Student: Which surface does this nanobody cover on its target, a Fis family transcriptional regulator from Burkholderiaceae?

Target: MLLPLPASSAREVSLANHLTFAACKRDGSAHLVNELIRLVYVTFYVQEAGYGETDLIVYSRAEAALERCLGRAESGGVWQIEPQDAGLFEEILRQADRQLERAPCHRLFEARERVERFARSSRQSPLPSLTPED

Starting nanobody: QVQLVESGGGLVQVGGSLRLSCVVSGSVSFILYIGWYRQAPGKRREMVADIFFSGFKKYAGSVKGRFTISRDNAKKTSYLQMNNVKPEDTGVYYCRLLSSGDYWGQGTQVTVSS

Folding the sequences together gives this model.
Amino acid sequence: MLLPLPASSAREVSLANHLTFAACKRDGSAHLVNELIRLVYVTFYVQEAGYGETDLIVYSRAEAALERCLGRAESGGVWQIEPQDAGLFEEILRQADRQLERAPCHRLFEARERVERFARSSRQSPLPSLTPED
Amino acid sequence: QVQLVESGGGLVQVGGSLRLSCVVSGSVSFILYIGWYRQAPGKRREMVADIFFSGFKKYAGSVKGRFTISRDNAKKTSYLQMNNVKPEDTGVYYCRLLSSGDYWGQGTQVTVSS
Repeated sequence: MLLPLPASSAREVSLANHLTFAACKRDGSAHLVNELIRLVYVTFYVQEAGYGETDLIVYSRAEAALERCLGRAESGGVWQIEPQDAGLFEEILRQADRQLERAPCHRLFEARERVERFARSSRQSPLPSLTPED
Repeated sequence: QVQLVESGGGLVQVGGSLRLSCVVSGSVSFILYIGWYRQAPGKRREMVADIFFSGFKKYAGSVKGRFTISRDNAKKTSYLQMNNVKPEDTGVYYCRLLSSGDYWGQGTQVTVSS
């Protein structure tokens, strides 16, 4: 618990994360978008705990991109991340991979638990509120 | 196994108010979206109001300033507060939930009379 995940476990989680994003670029689903927003929030929480240095605006813009994706899908469109937003998720995936390699297991588990508690609450997004010009 | 049950519909006079509830039962994962839709006789089902996982809300132009969507995730309930109702608000109101799946309720009738 005080050590990072074993390398094989970290690789499995990394692969699952990258496959989820790849699917959302082409032919996503409610389930895959749900997994992708969880990844964004877990990665943010692990960084808040001291493991990461991705610009906070990247997380906020990724959240907004998923909201736009959801908006299109609910009106009969496809569950697809727009090409102009792909770089945001690629950066978050790189950060998540560094966290899998470097963060102690208990920090990863705590972050996942924080996301589940947030999901059951009536609270607004855990991410900072940033203006579009920033 | 996931079920959505709308309630609070009924007869309301023009200019009046009504509060609809949507209760989610069953085991759901992270809720991405809750929406309220309505369908008048002979018309297509249309979005009225929705709320996204971040708390961002959207409203149809015809209800802006009159309707308010909210949620209480602890109670697994969404509310649609309908104020200053008009005859064109008449219809069956449906709740929609997006989580790991796409779920709809059976609807509750709202009738606006003068």

Tutor: A mostly helical face, including target N34, I37, Y41, L70 and F118, and the acidic E63, E67 and E74. Numbering is sequential along each chain, not an antibody scheme. Every structure and binding outcome here is computed, not measured.

Student: Each variant builds on the best design so far, the reference. What does S29T/L32R in the binder's CDR1 do to engagement?

Tutor: It probably weakens it, and no reliable pose emerges. Binder S29 only grazes the target, but L32 rests against target A30, N34 and L70, where a charge may fit poorly.

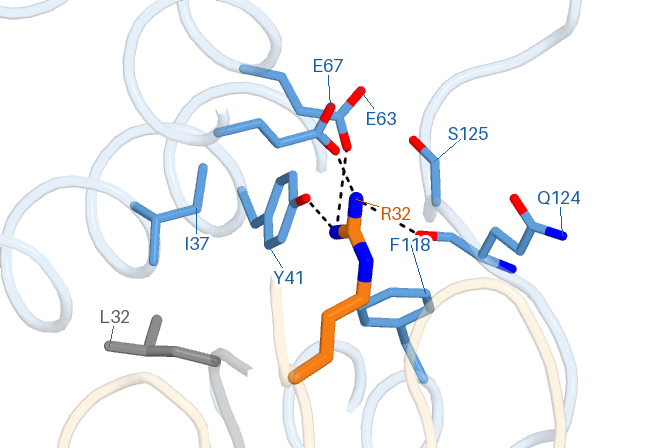
L32R near target I37 and Y41, with old side chains gray, new ones orange and target residues blue. Dashes in these pictures mark polar contacts in a single prediction; some don't hold up in repeat predictions, and the text doesn't count them.

Student: Does the binder attach better after F53L in CDR2?

Tutor: No, it is predicted to attach about as before, so the reference stays. Phenylalanine lies against target I37, Y41, E63, L66, E67 and L70. Leucine contacts F118 instead, while a new backbone hydrogen bond from binder S99 to target N34 may compensate.

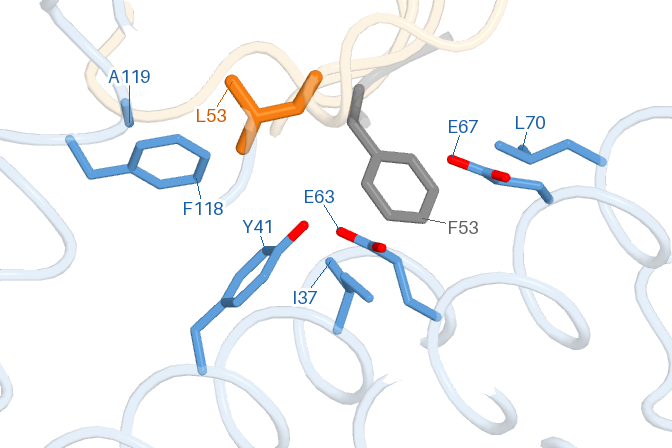
F53L with target I37, Y41 and F118.

Student: Would Y33R/L98K/S100Y be an upgrade?

Tutor: No, a predicted downgrade, without a dependable pose. Binder Y33 and CDR3's L98 both cover target L70, so two charges there may spoil a hydrophobic contact. S100 hardly reaches the target.

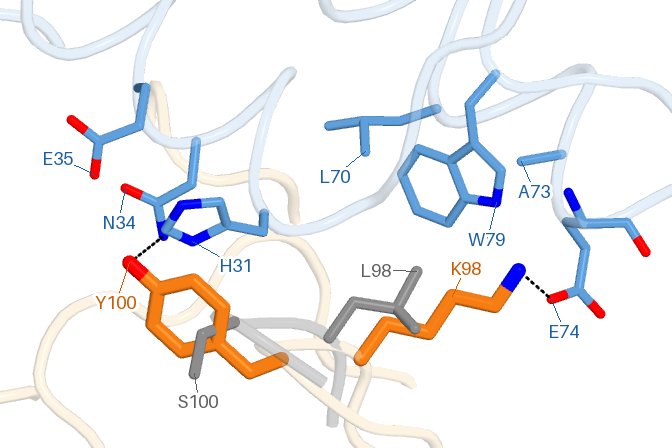
S100Y and L98K with target H31, L70 and W79.

Student: F30Y/D50A/R96F: gain, loss or wash?

Tutor: A predicted loss, with the pose uncertain. It removes binder D50's like charge beside target E74, but also R96's salt bridge to that residue, and adds a hydroxyl to the well-packed F30. Their effects cannot be separated.

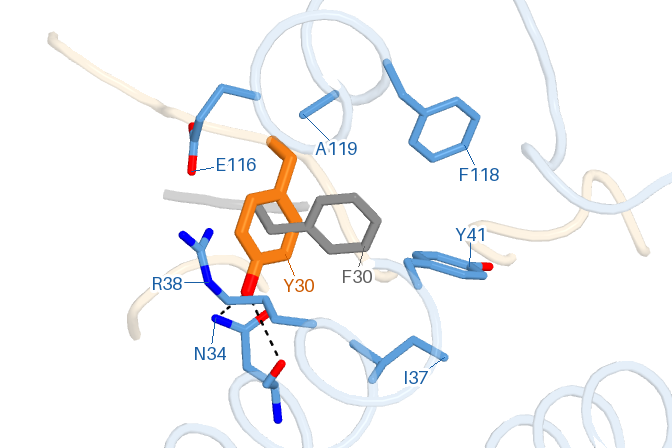
F30Y with target I37, Y41 and F118.

Student: Does F53T improve or worsen binding?

Tutor: It worsens predicted binding and leaves no convincing pose. Since leucine is tolerated, threonine is probably too small and polar for the patch around target I37, L66 and L70.

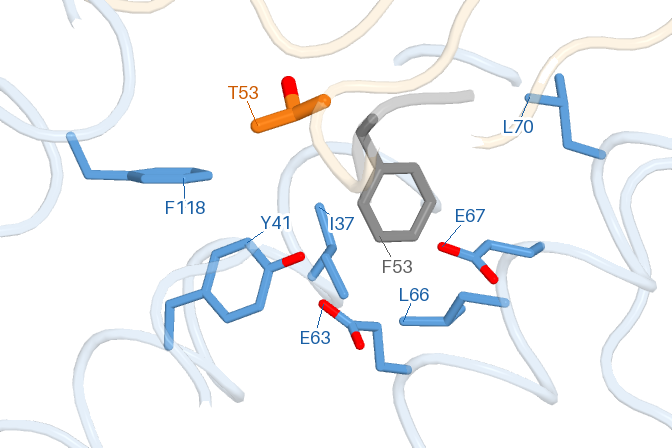
F53T with target I37, L66 and L70.

Student: Does L32F/K58G outperform the reference?

Tutor: It is predicted to underperform, with no settled pose. A ring may crowd binder L32's site by target N34 and L70, while glycine removes a positive charge near target E74.

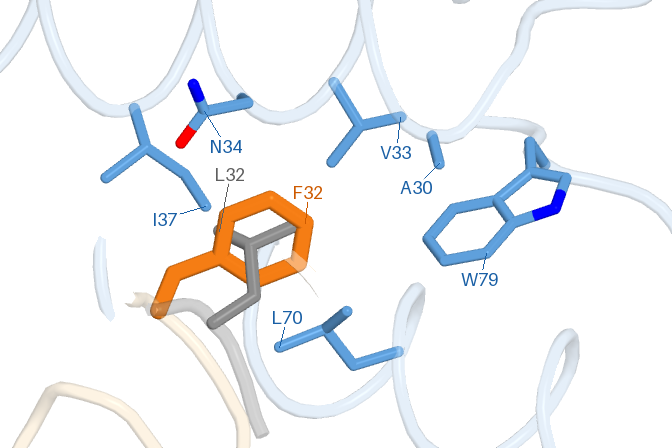
L32F with target A30, N34 and L70.

Student: How does K57I in CDR2 affect engagement?

Tutor: It probably strengthens it, and becomes the reference. Neither side chain contacts the target steadily, so the cause is unclear. Elsewhere, binder R71 gains a hydrogen bond to target R123's backbone, and some packing is lost.

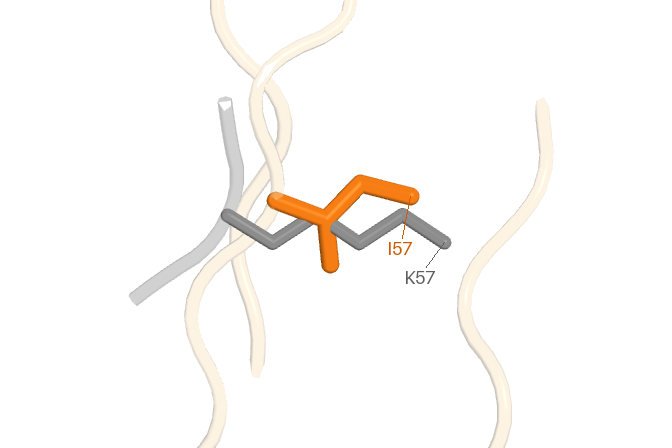
K57I, with no target residue close enough to draw.

Student: Is attachment better after F30G/F53T/S99G?

Tutor: No, it is expected to be far poorer, with no trustworthy pose. F53T is already unfavorable alone, and F30G strips away the ring lying against target Y41, V115 and F118. Binder S99 is peripheral.

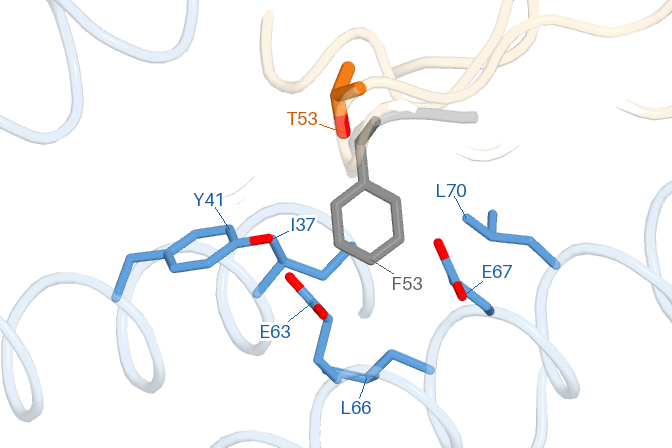
F53T laid onto the earlier design's pose, with target I37, Y41 and L70.

Student: Suppose we swap in F30Y/G55E/F56N. An upgrade?

Tutor: No, a large predicted downgrade, and the pose is unresolved. Binder G55 and F56 only skim the target. The added acid may clash with this acidic face, or tyrosine's hydroxyl may suit position 30 poorly.

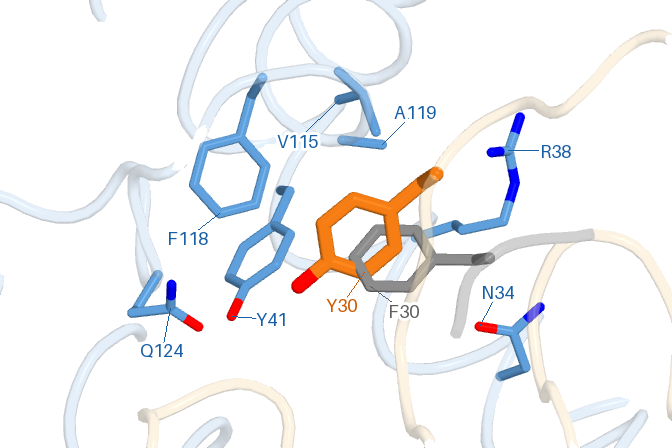
F30Y with target Y41, V115 and F118.

Student: Quick check on Y33W/L98V: gain, loss or wash?

Tutor: A predicted gain, and both carry forward. In this reference, binder Y33 packs only against target E74, whereas tryptophan also spans L70 and W79. Valine retreats from W79, perhaps making room. Binder K58 gains a salt bridge to target E74 as R96 loses contacts there.

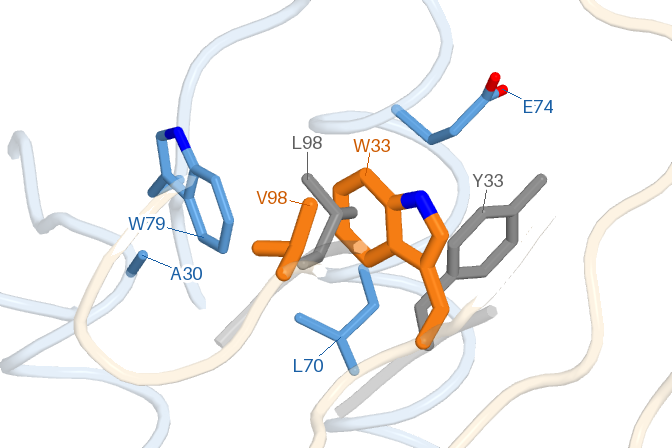
Y33W and L98V with target L70, E74 and W79.

Student: Does F30L help or hurt binding?

Tutor: It helps in the prediction, giving a new reference. Leucine keeps the backbone hydrogen bond to target N34 and packing against I37 and A119, but gives up others, including Y41 and F118. Lost contacts don't explain a gain, though a smaller hydrophobe may fit more easily.

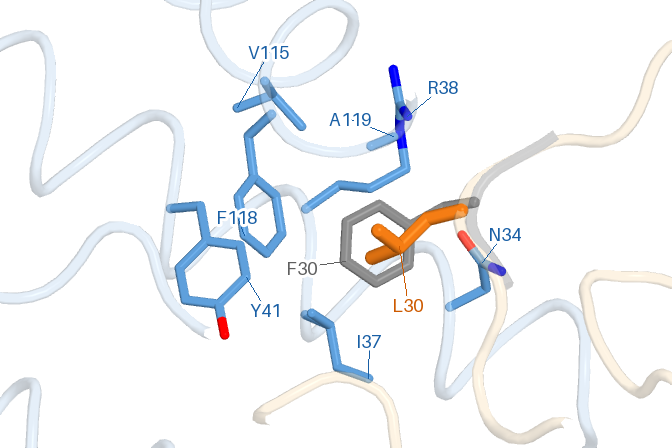
F30L with target N34, I37 and A119.

Student: Is it fair to say W33K/F52M/S54K outperforms the reference?

Tutor: No, it is predicted to underperform. Binder K54 gains a salt bridge to target E63, and M52 still covers L70 and G71. But K33 trades tryptophan's broad packing for a hydrogen bond to target L70's backbone, plausibly the greater cost.

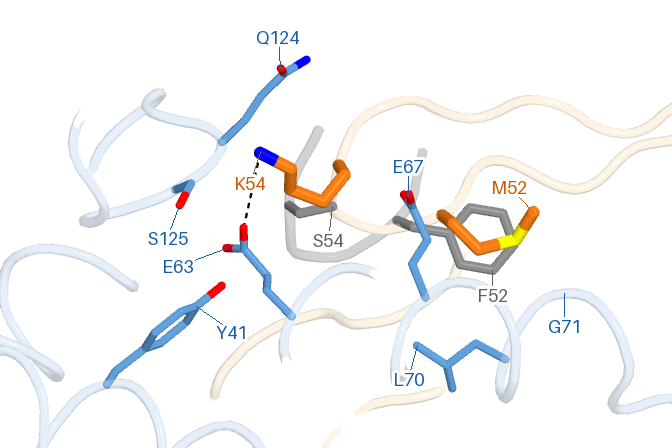
S54K and F52M with target E63, E67 and L70.

Student: What does V98W mean for engagement?

Tutor: Probably much weaker engagement. Tryptophan presses against target A30 and W79, which valine only brushes, while binder S100 loses target H31. The bulk may crowd the interface beside binder W33.

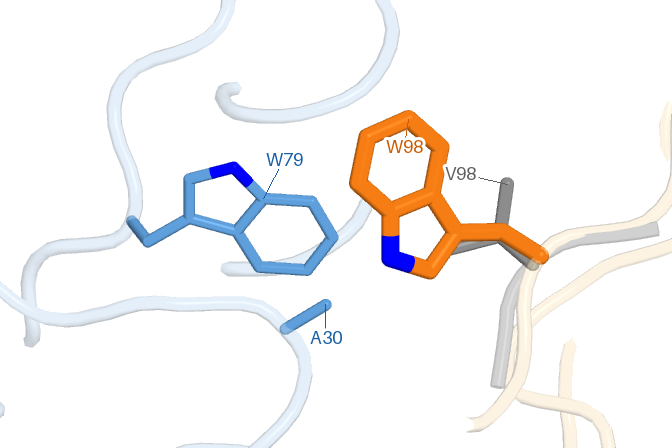
V98W with target A30 and W79.

Student: Does L30R/L32F attach better?

Tutor: No, far less well by prediction, with no credible pose. Arginine brings charge to a site bordered by target I37 and A119. Phenylalanine again replaces a leucine nestled against target A30, N34, L70 and W79. Either could be responsible.

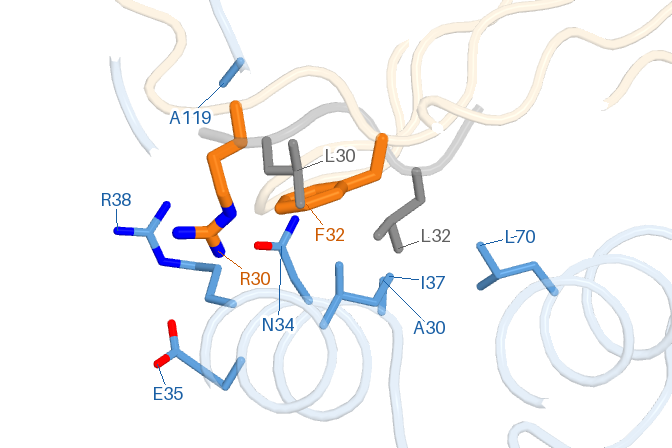
L30R and L32F laid onto the earlier design's pose, with target N34, I37 and L70.

Student: Would F52Y/S54T be an upgrade?

Tutor: Yes, a predicted upgrade, and the new reference. Tyrosine stays on target L70 and G71, though it leaves E74. Threonine keeps serine's hydrogen bond to target E67 and adds packing there, perhaps through its methyl group. Neither mutation earns sole credit.

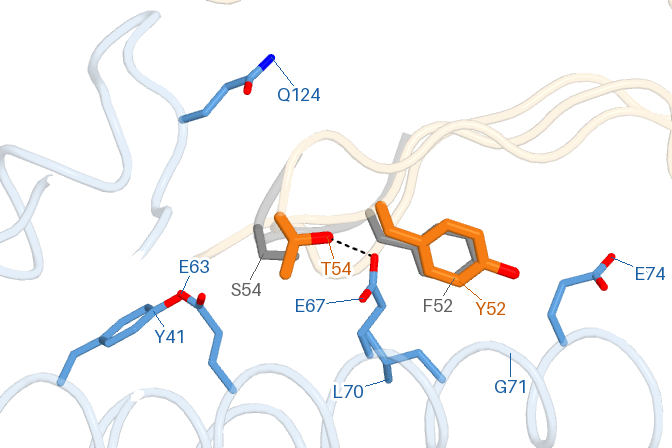
S54T and F52Y with target E67, L70 and G71.

Student: And Y52A: gain, loss or wash?

Tutor: A large predicted loss. Alanine makes no steady contact where the ring covers target L70 and G71. Glycine has no side chain, so reaching that surface probably takes a large binder residue.

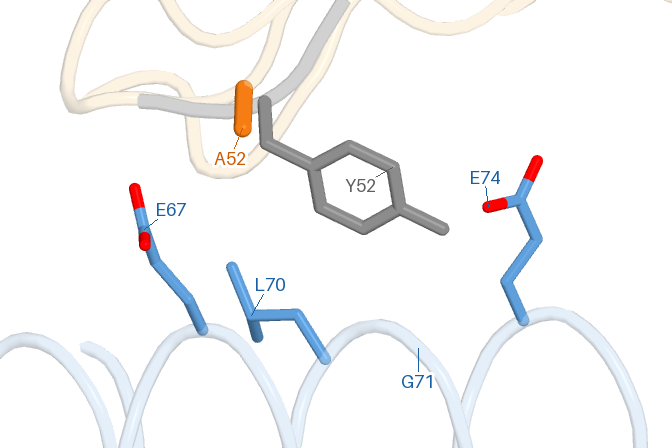
Y52A with target L70 and G71.

Student: Does F56S/S99Q/S100D improve or worsen binding?

Tutor: It improves computed binding, and all three are kept. Binder S56 replaces ring packing on target E67 with a hydrogen bond, a natural match for a carboxylate. Binder Q99 gains a backbone hydrogen bond to target N34, and S29 bonds to target R38. D100 stays peripheral.

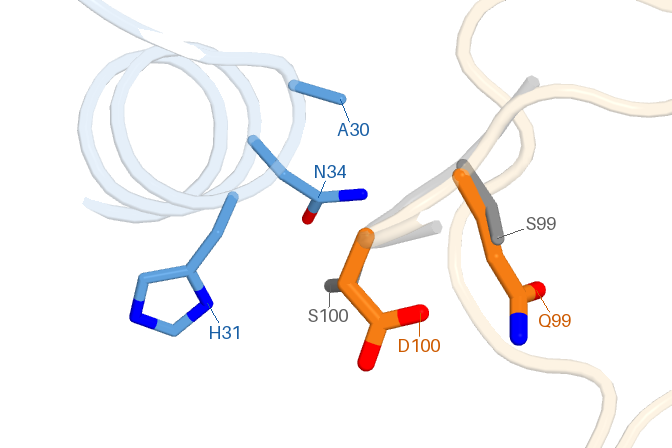
S100D and S99Q with target A30, H31 and N34.

Student: Does K58N outperform the reference?

Tutor: No, it is predicted to fall far behind. Lysine's salt bridge to target E74 disappears, and the shorter, neutral asparagine finds no steady partner. Binder L30 and L32 also lose some packing. That charge pair probably helps anchor the binder.

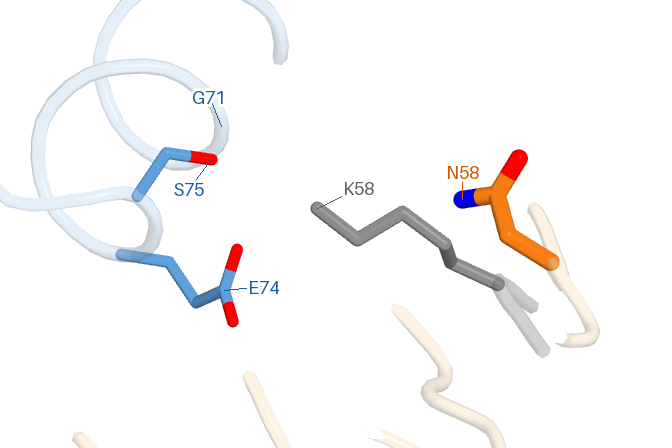
K58N with target G71, E74 and S75.

Student: Which design is best overall?

Tutor: The one carrying F30L/Y33W/F52Y/S54T/F56S/K57I/L98V/S99Q/S100D. It has a confidently modelled interface and far better predicted binding than the start.

Final nanobody: QVQLVESGGGLVQVGGSLRLSCVVSGSVSLILWIGWYRQAPGKRREMVADIYFTGSIKYAGSVKGRFTISRDNAKKTSYLQMNNVKPEDTGVYYCRLVQDGDYWGQGTQVTVSS

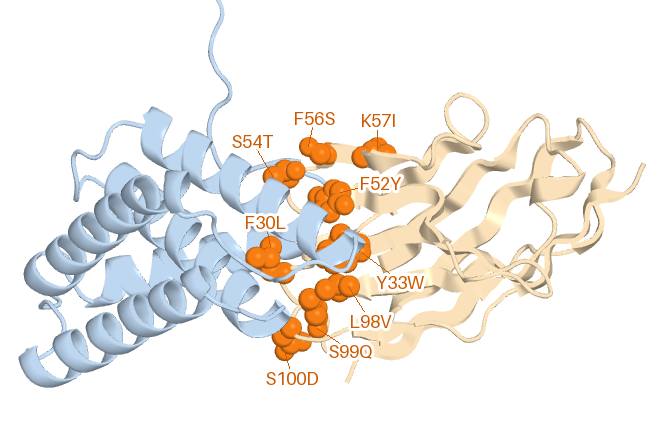
The final complex, with the target pale blue, the binder pale orange and side chains differing from the start as orange spheres.

Student: What does this target want from a binder?

Tutor: The predictions favor a hydrophobic center. That means leucines at binder positions 30 and 32, against target I37 and L70 respectively, tryptophan at 33 reaching target W79, a ring at 52 over target G71, and phenylalanine or leucine at 53. Around it, they favor small hydroxyl side chains at 54 and 56 for target E67, lysine at 58 for target E74, and isoleucine at 57 for unclear reasons.

They disfavor alanine at 52, threonine at 53, tryptophan at 98 and asparagine at 58. Positive charges at 30, 32, 33 or 98, and phenylalanine at 32, also look unfavorable, though these appear only alongside other mutations.